# Fitting a minibinder to an ABM domain

How can a small helical protein cover exposed methionines and aromatic rings while also satisfying the polar side chains around them? That is the problem posed by this site on an ABM domain-containing protein from Sphingomonadaceae. All structures here are computed, and every verdict on binding is a prediction drawn from a modeled interface.

Target: MSSAVQLFIELDLIEEKEAEFEAAFREVVDLAEKNQVRLSYDFYRDPSAPTKIYAIEKHEDADSLARHFQVAMPALQKAWACARPVRTLILGDLPGHLKTMMEQNGCIVVPTWLE

Starting binder: HPVSRGERFEISFLSFNAKAALEDGDEEAAGEFIDKLAALPPDEVVRTVREIMRKGNPEIARAAQRVLRQAERRARENQ

This is the structural model for those sequences.
């Protein structure tokens, strides 16, 4: 019973690094596509608080989430250097080792309740 | 020089996956994860690999010993 995994991410974008953030994100998507990892990212911001960024990241399942880390880590690190994390929720079911690792890195893992 | 948040995440990710693969008996997958640790900042890799070795699993210890020696050599070369 594998299910989709979504991330809800709240970030404080470093003001001078918006273009760098966009370029790194584009590279992440390109690397995922090259390696046949399906994912989607949607970014949102309030124009009155333009450095406050919200993102929704969708993965087919936990294995796909883990694989995108493997194939896109250098680009992800570039993107992470452009913003400060405020909150990351991981919505869905993760295997124990991945769940533990994400929690130790400040994520809140919230398992599936109602399908 | 401080390890970035991203580098710390990558080390954590590789370490957990290597341990999981070794527990499953998948030495090829574990080796791939462990080998990727060798390219990361050596002081943090040394700390992380020593924690992996402390668990006492001989197969984990052997795979990790190779990376530990390589990281320690790189750390000395950066002095």

Below, residues numbered under 66 belong to the binder and the rest to the target. The binder's first helix meets a nonpolar patch formed by Phe69, Met73, Trp80, Met101 and Met102, bordered by Gln70, Gln77, His97, Gln104 and Asn105. Each candidate is made from, and compared with, the best design so far.

## The face of the first helix

Problem: What does Glu10Leu + Phe13Met do to the starting design?

Solution: It makes a far poorer predicted binder, with no reliable docking. Glu10 originally hydrogen-bonds to the target's Gln77, while Phe13 lies against Ala66, Phe69, Gln70, Met73 and Met101. Either loss could be responsible.

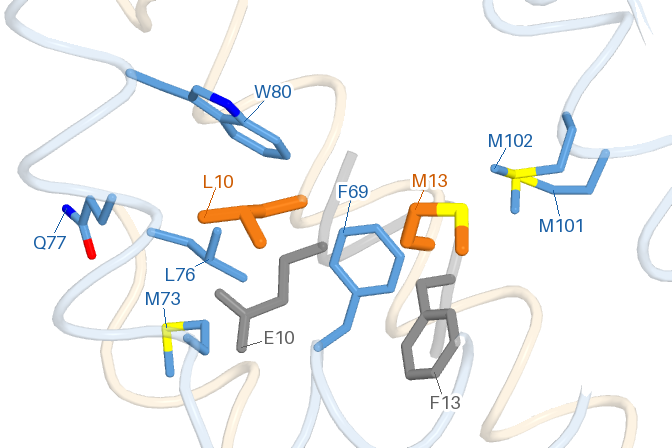
Glu10Leu + Phe13Met near Phe69, Met73 and Gln77, with old side chains gray, new ones orange and target residues blue. Here and below, any dashes link polar atoms that lie close in one sampled model; the description keeps to bonds found in a majority of the models.

Problem: How does Glu7Gln + Phe16His + Ala20Gln + Pro58Glu fare?

Solution: This is a better predicted binder, and all four mutations are kept. His16 gives up phenylalanine's contact with Thr100 but stays against Met101 and hydrogen-bonds to Gln104. Gln20 adds a hydrogen bond to His97. Position 7 only grazes the target and 58 makes no lasting contact. Polar partners plausibly suit this rim, though no mutation is isolated.

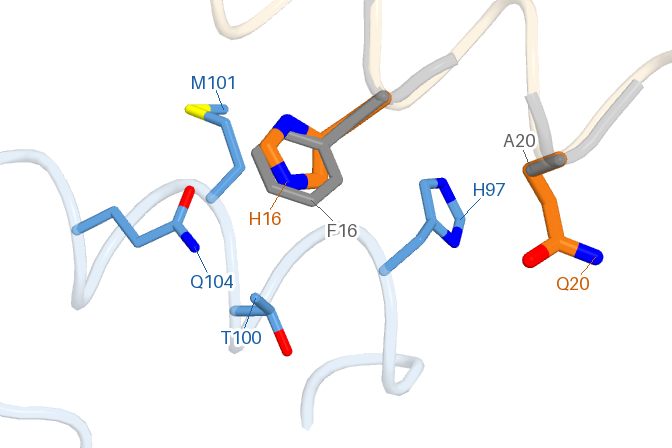
Phe16His + Ala20Gln beside His97, Thr100, Met101 and Gln104.

Problem: What follows from Phe13Trp?

Solution: The candidate is a poorer predicted binder. The larger ring keeps Phe69, Met73 and Met101 but loses Ala66 and Gln70. His16 also trades its Gln104 hydrogen bond for contact with His97, suggesting that the bulk disturbs neighbors.

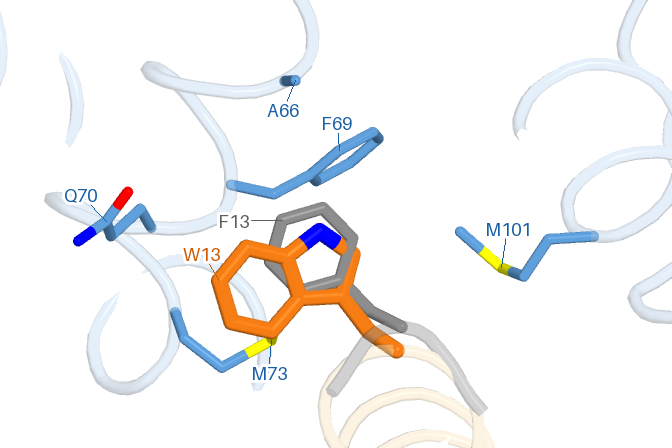
Phe13Trp among Ala66, Phe69, Gln70, Met73 and Met101.

Problem: How does Gly6Tyr + Phe9Trp compare?

Solution: A much poorer predicted binder results, and its placement is uncertain. Gly6 had a backbone hydrogen bond to Gln77, and Phe9 sat within the nonpolar patch. Enlarging both may crowd the helix away.

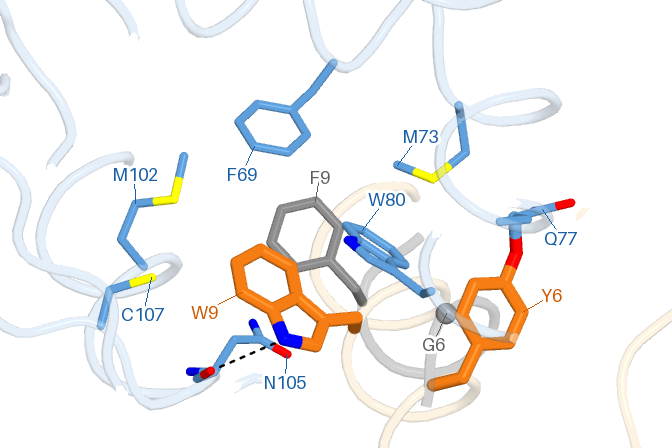
Gly6Tyr + Phe9Trp near Phe69, Met73, Gln77 and Trp80.

## The fourth helix

Problem: What is the effect of Ala61Ser?

Solution: It gives a better predicted binder and is carried forward. Neither residue touches the target consistently, so contacts do not explain the gain.

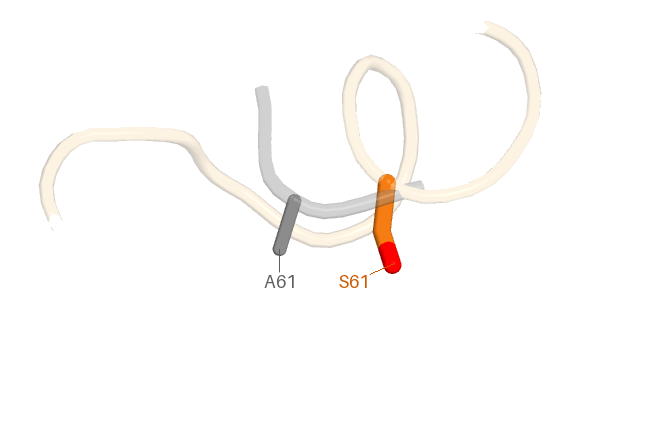
Ala61Ser, with the old binder overlaid on the new pose and no target residue close enough to draw.

## Around the target's methionines

Problem: What happens with Phe13Leu + Asn17His?

Solution: This is a far poorer predicted binder, without a dependable pose. Asn17 only brushes His97 beforehand, whereas Phe13 is broadly engaged. Losing the ring is the likelier cause, but the two are not separated.

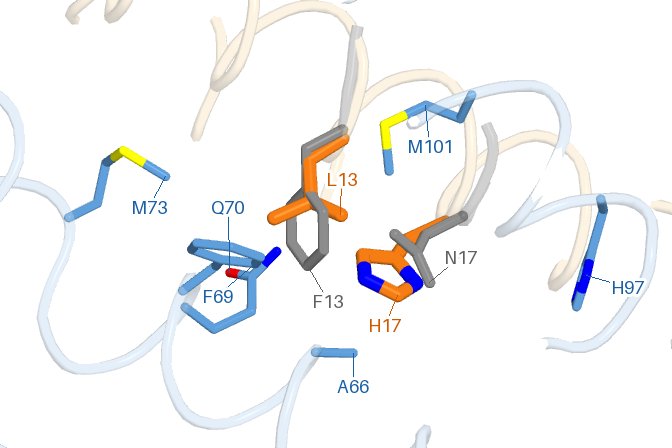
Phe13Leu + Asn17His near Phe69, Met73, His97 and Met101.

Problem: How does Glu10Gln perform?

Solution: It yields a poorer predicted binder. Both side chains rest on Met73 and hydrogen-bond to Gln77, so the charge is removed with no contact change to explain the drop.

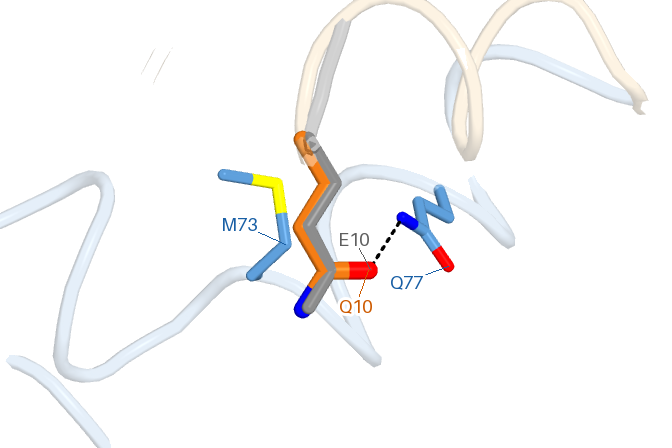
Glu10Gln beside Met73 and Gln77.

Problem: What comes of Glu10Ser + Ser12Ile + His16Asp + Phe33Val?

Solution: The outcome is a much poorer predicted binder that the model cannot place with confidence. The original residues hydrogen-bond to Gln77, Asn105 and Gln104, and Phe33 leans on Gln70. With so much disturbed, no single cause emerges.

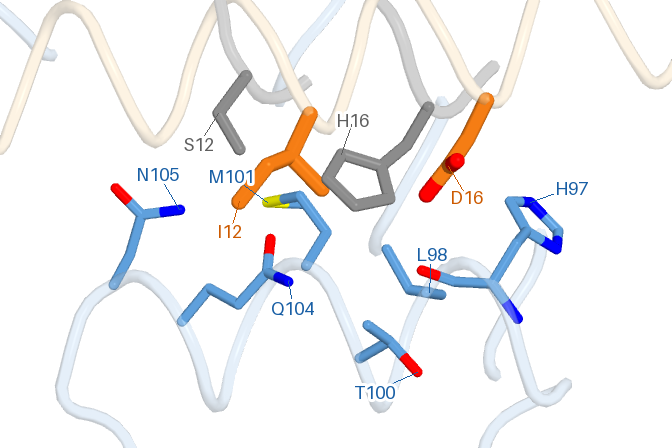
Ser12Ile + His16Asp near Met101, Gln104 and Asn105, with the variant overlaid on the earlier design's pose.

Problem: Where does Glu10Trp + Lys19Met leave the design?

Solution: It becomes a far better predicted binder, and both mutations stay. Trp10 gives up the Gln77 hydrogen bond and covers Gln70 as well as Met73, which Phe13 releases. His16 reaches Thr100, and Lys55 now lies against Gln104 and bonds to its backbone. Position 19 has no steady contact before or after, so the broad indole is the probable, though unproven, contributor.

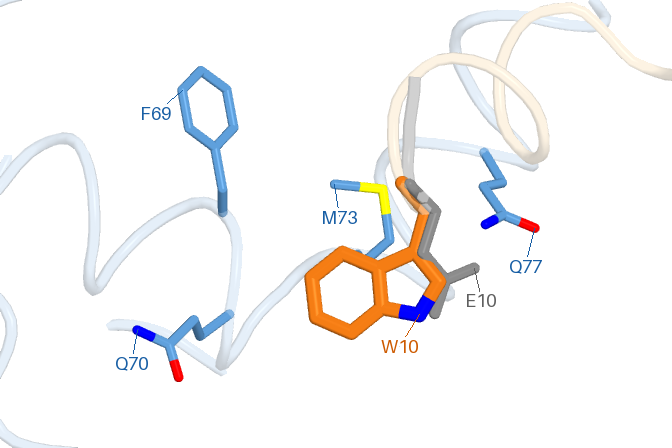
Glu10Trp among Phe69, Gln70, Met73 and Gln77.

## The edges of the site

Problem: What does the loop mutation Gly56Leu do?

Solution: It produces a poorer predicted binder. Glycine skims Gln104, and leucine merely skims Thr100 too. The loop may need glycine's backbone freedom.

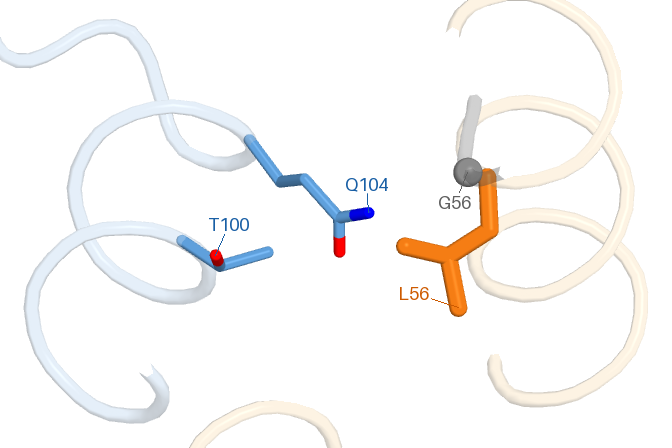
Gly56Leu near Thr100 and Gln104.

Problem: How does Arg5Tyr + Phe13Trp turn out?

Solution: This too is a poorer predicted binder. Tyr5 still lies on Trp80 and Pro85 but lacks arginine's hydrogen bonds to the backbones of Trp80 and Ala83. Trp13 gains Leu98 and a hydrogen bond to Gln70, yet that mutation was unfavorable alone earlier, so either could contribute.

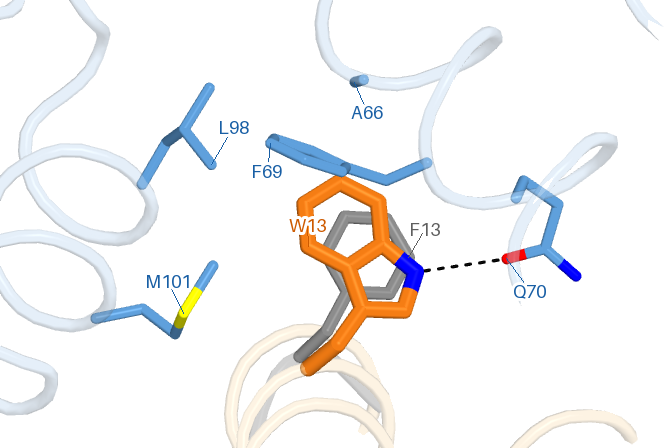
Phe13Trp among Ala66, Phe69, Gln70, Leu98 and Met101.

Problem: What results from His16Ile?

Solution: The design becomes a far poorer predicted binder. Isoleucine touches His97 and Met101 but loses Thr100 and cannot hydrogen-bond to Gln104. Lys55 also lets go of Gln104. New contacts from Ser12 to Met101 and Phe13 to Leu98 apparently cannot compensate.

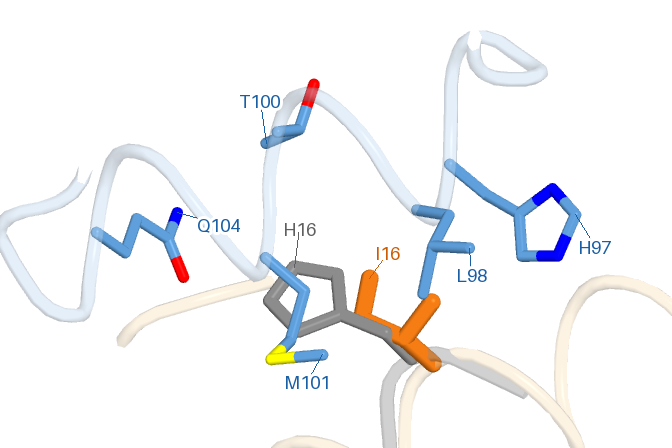
His16Ile near His97, Thr100, Met101 and Gln104.

Problem: What about Arg5Trp + Gln7Arg?

Solution: Predicted binding is essentially unchanged, and the best design so far stands. Trp5 keeps Trp80 and Pro85 without the backbone hydrogen bonds, Arg7 stays marginal to Gln77, and Phe13 gains Leu98. Arg5's bonds therefore seem replaceable.

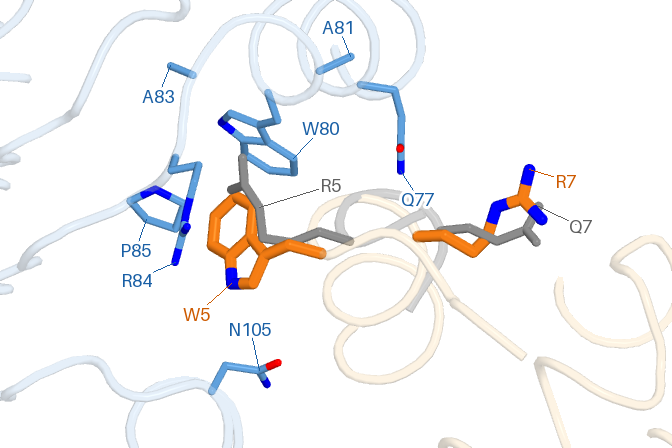
Arg5Trp + Gln7Arg near Gln77, Trp80, Ala83 and Pro85.

Problem: How does Ser12Val + Ile52Ala fare?

Solution: It is a much poorer predicted binder. Valine touches Asn105 but cannot make serine's hydrogen bond. Ala52 keeps the backbone bond to Gln104, though its smaller side chain may loosen the binder's own packing. Lys55 loses Gln104, and new bonds from Arg8 to Asn105 and the Gln104 backbone do not rescue the pair.

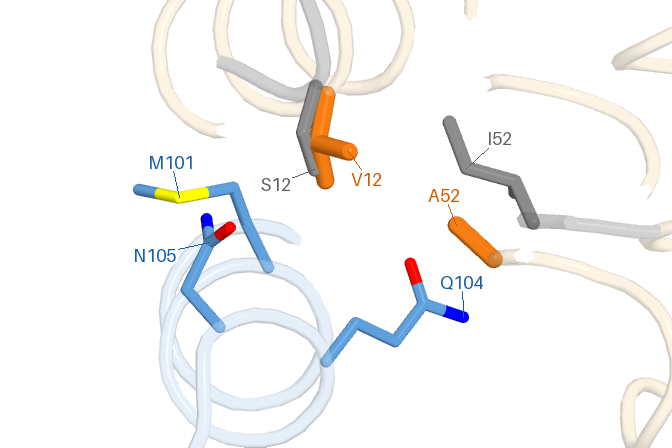
Ser12Val + Ile52Ala beside Met101, Gln104 and Asn105.

## Near the target's Trp80 and Gln77

Problem: What does Phe9Trp do alone?

Solution: It makes a poorer predicted binder. Tryptophan keeps Phe69, Trp80, Met101, Met102 and Asn105 but exchanges Met73 for Cys107. Phenylalanine seems the better shape for this hollow.

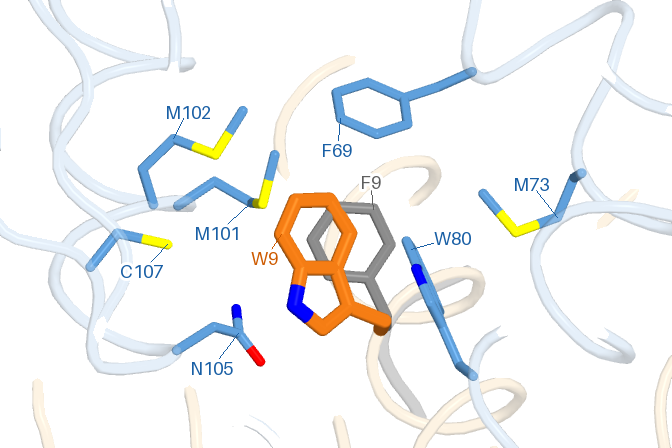
Phe9Trp among Phe69, Met73, Trp80, Met102 and Cys107.

Problem: How does Gly6Phe + His16Arg compare?

Solution: A far poorer predicted binder emerges. Phe6 presses on Met73, Leu76, Gln77 and Trp80, where glycine made at most light contact. Arg16 keeps Met101 and the Gln104 bond but loses Thr100. Trp10 gains Phe69 and Phe13 gains Leu98, but Phe9 loses Met73, and the Ser12 and Lys55 hydrogen bonds break. Added bulk may shift the helix.

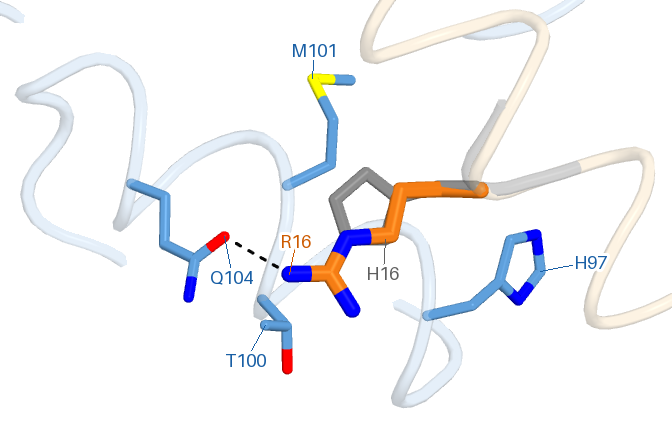
His16Arg near His97, Thr100, Met101 and Gln104.

Problem: What follows from Gly6Ser + Gln7Arg + Phe33Tyr + Lys36His?

Solution: The candidate is a poorer predicted binder. Ser6 settles against Gln77 and Trp80, and Tyr33 turns a glancing contact with Gln70 into a hydrogen bond. Arg7 remains peripheral, while His36 loses lysine's faint touch on Gln70. These contacts offer no clear explanation.

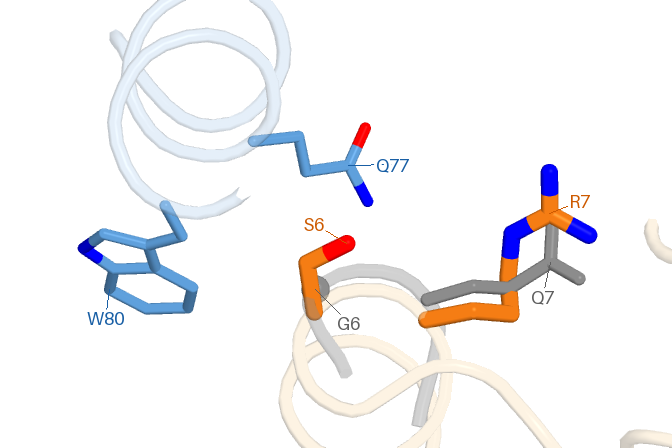
Gly6Ser + Gln7Arg beside Gln77 and Trp80.

Problem: What is the effect of Gln7Arg + Phe9Glu?

Solution: It gives a far poorer predicted binder with no trustworthy pose. Position 7 hardly meets the target beforehand. The likelier cause is replacing Phe9 with a carboxylate, which is costly to bury among methionines and aromatic rings.

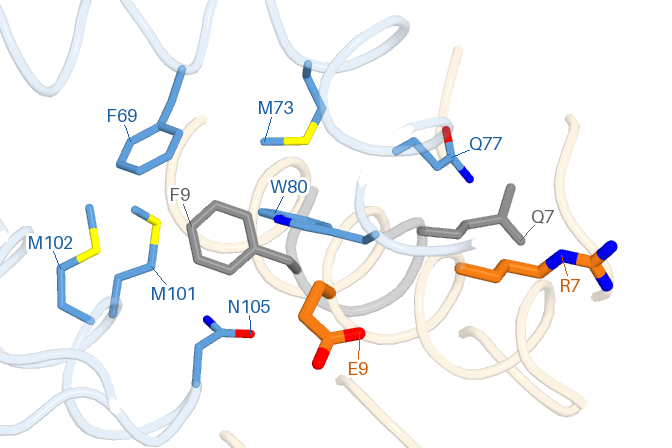
Gln7Arg + Phe9Glu near Phe69, Met73, Gln77, Trp80 and Met102.

## What the target asks of a binder

The best design overall carries Glu7Gln + Glu10Trp + Phe16His + Lys19Met + Ala20Gln + Pro58Glu + Ala61Ser. It is a far better predicted binder than the start, with a confidently modeled interface.

Final binder: HPVSRGQRFWISFLSHNAMQALEDGDEEAAGEFIDKLAALPPDEVVRTVREIMRKGNEEISRAAQRVLRQAERRARENQ

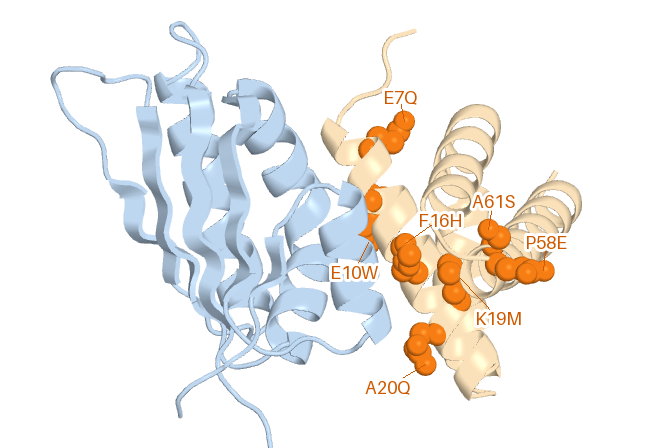
The final complex, with the target pale blue, the binder pale orange and side chains that differ from the start as orange spheres.

The predictions favor an aromatic center on the binder's first helix: phenylalanine at 9 and 13 against the target's Phe69 and Met101, and tryptophan at 10 across Gln70 and Met73. At the rim they favor polar partners, with Ser12 bonding to Asn105, and His16, Lys55 and the backbone of Ile52 engaging Gln104. Asn17 and Gln20 meet His97. Position 5 covers Trp80 and Pro85, where arginine or tryptophan appears to serve.

They disfavor tryptophan at 9 or 13, isoleucine at 16 and leucine at 56. From combined mutations, they also caution against charge at 9, losing the ring at 13, losing the hydroxyl at 12 and enlarging Gly6. Above all, they disfavor adding contacts at the expense of the aromatic fit or the hydrogen bonds around Gln104 and Asn105.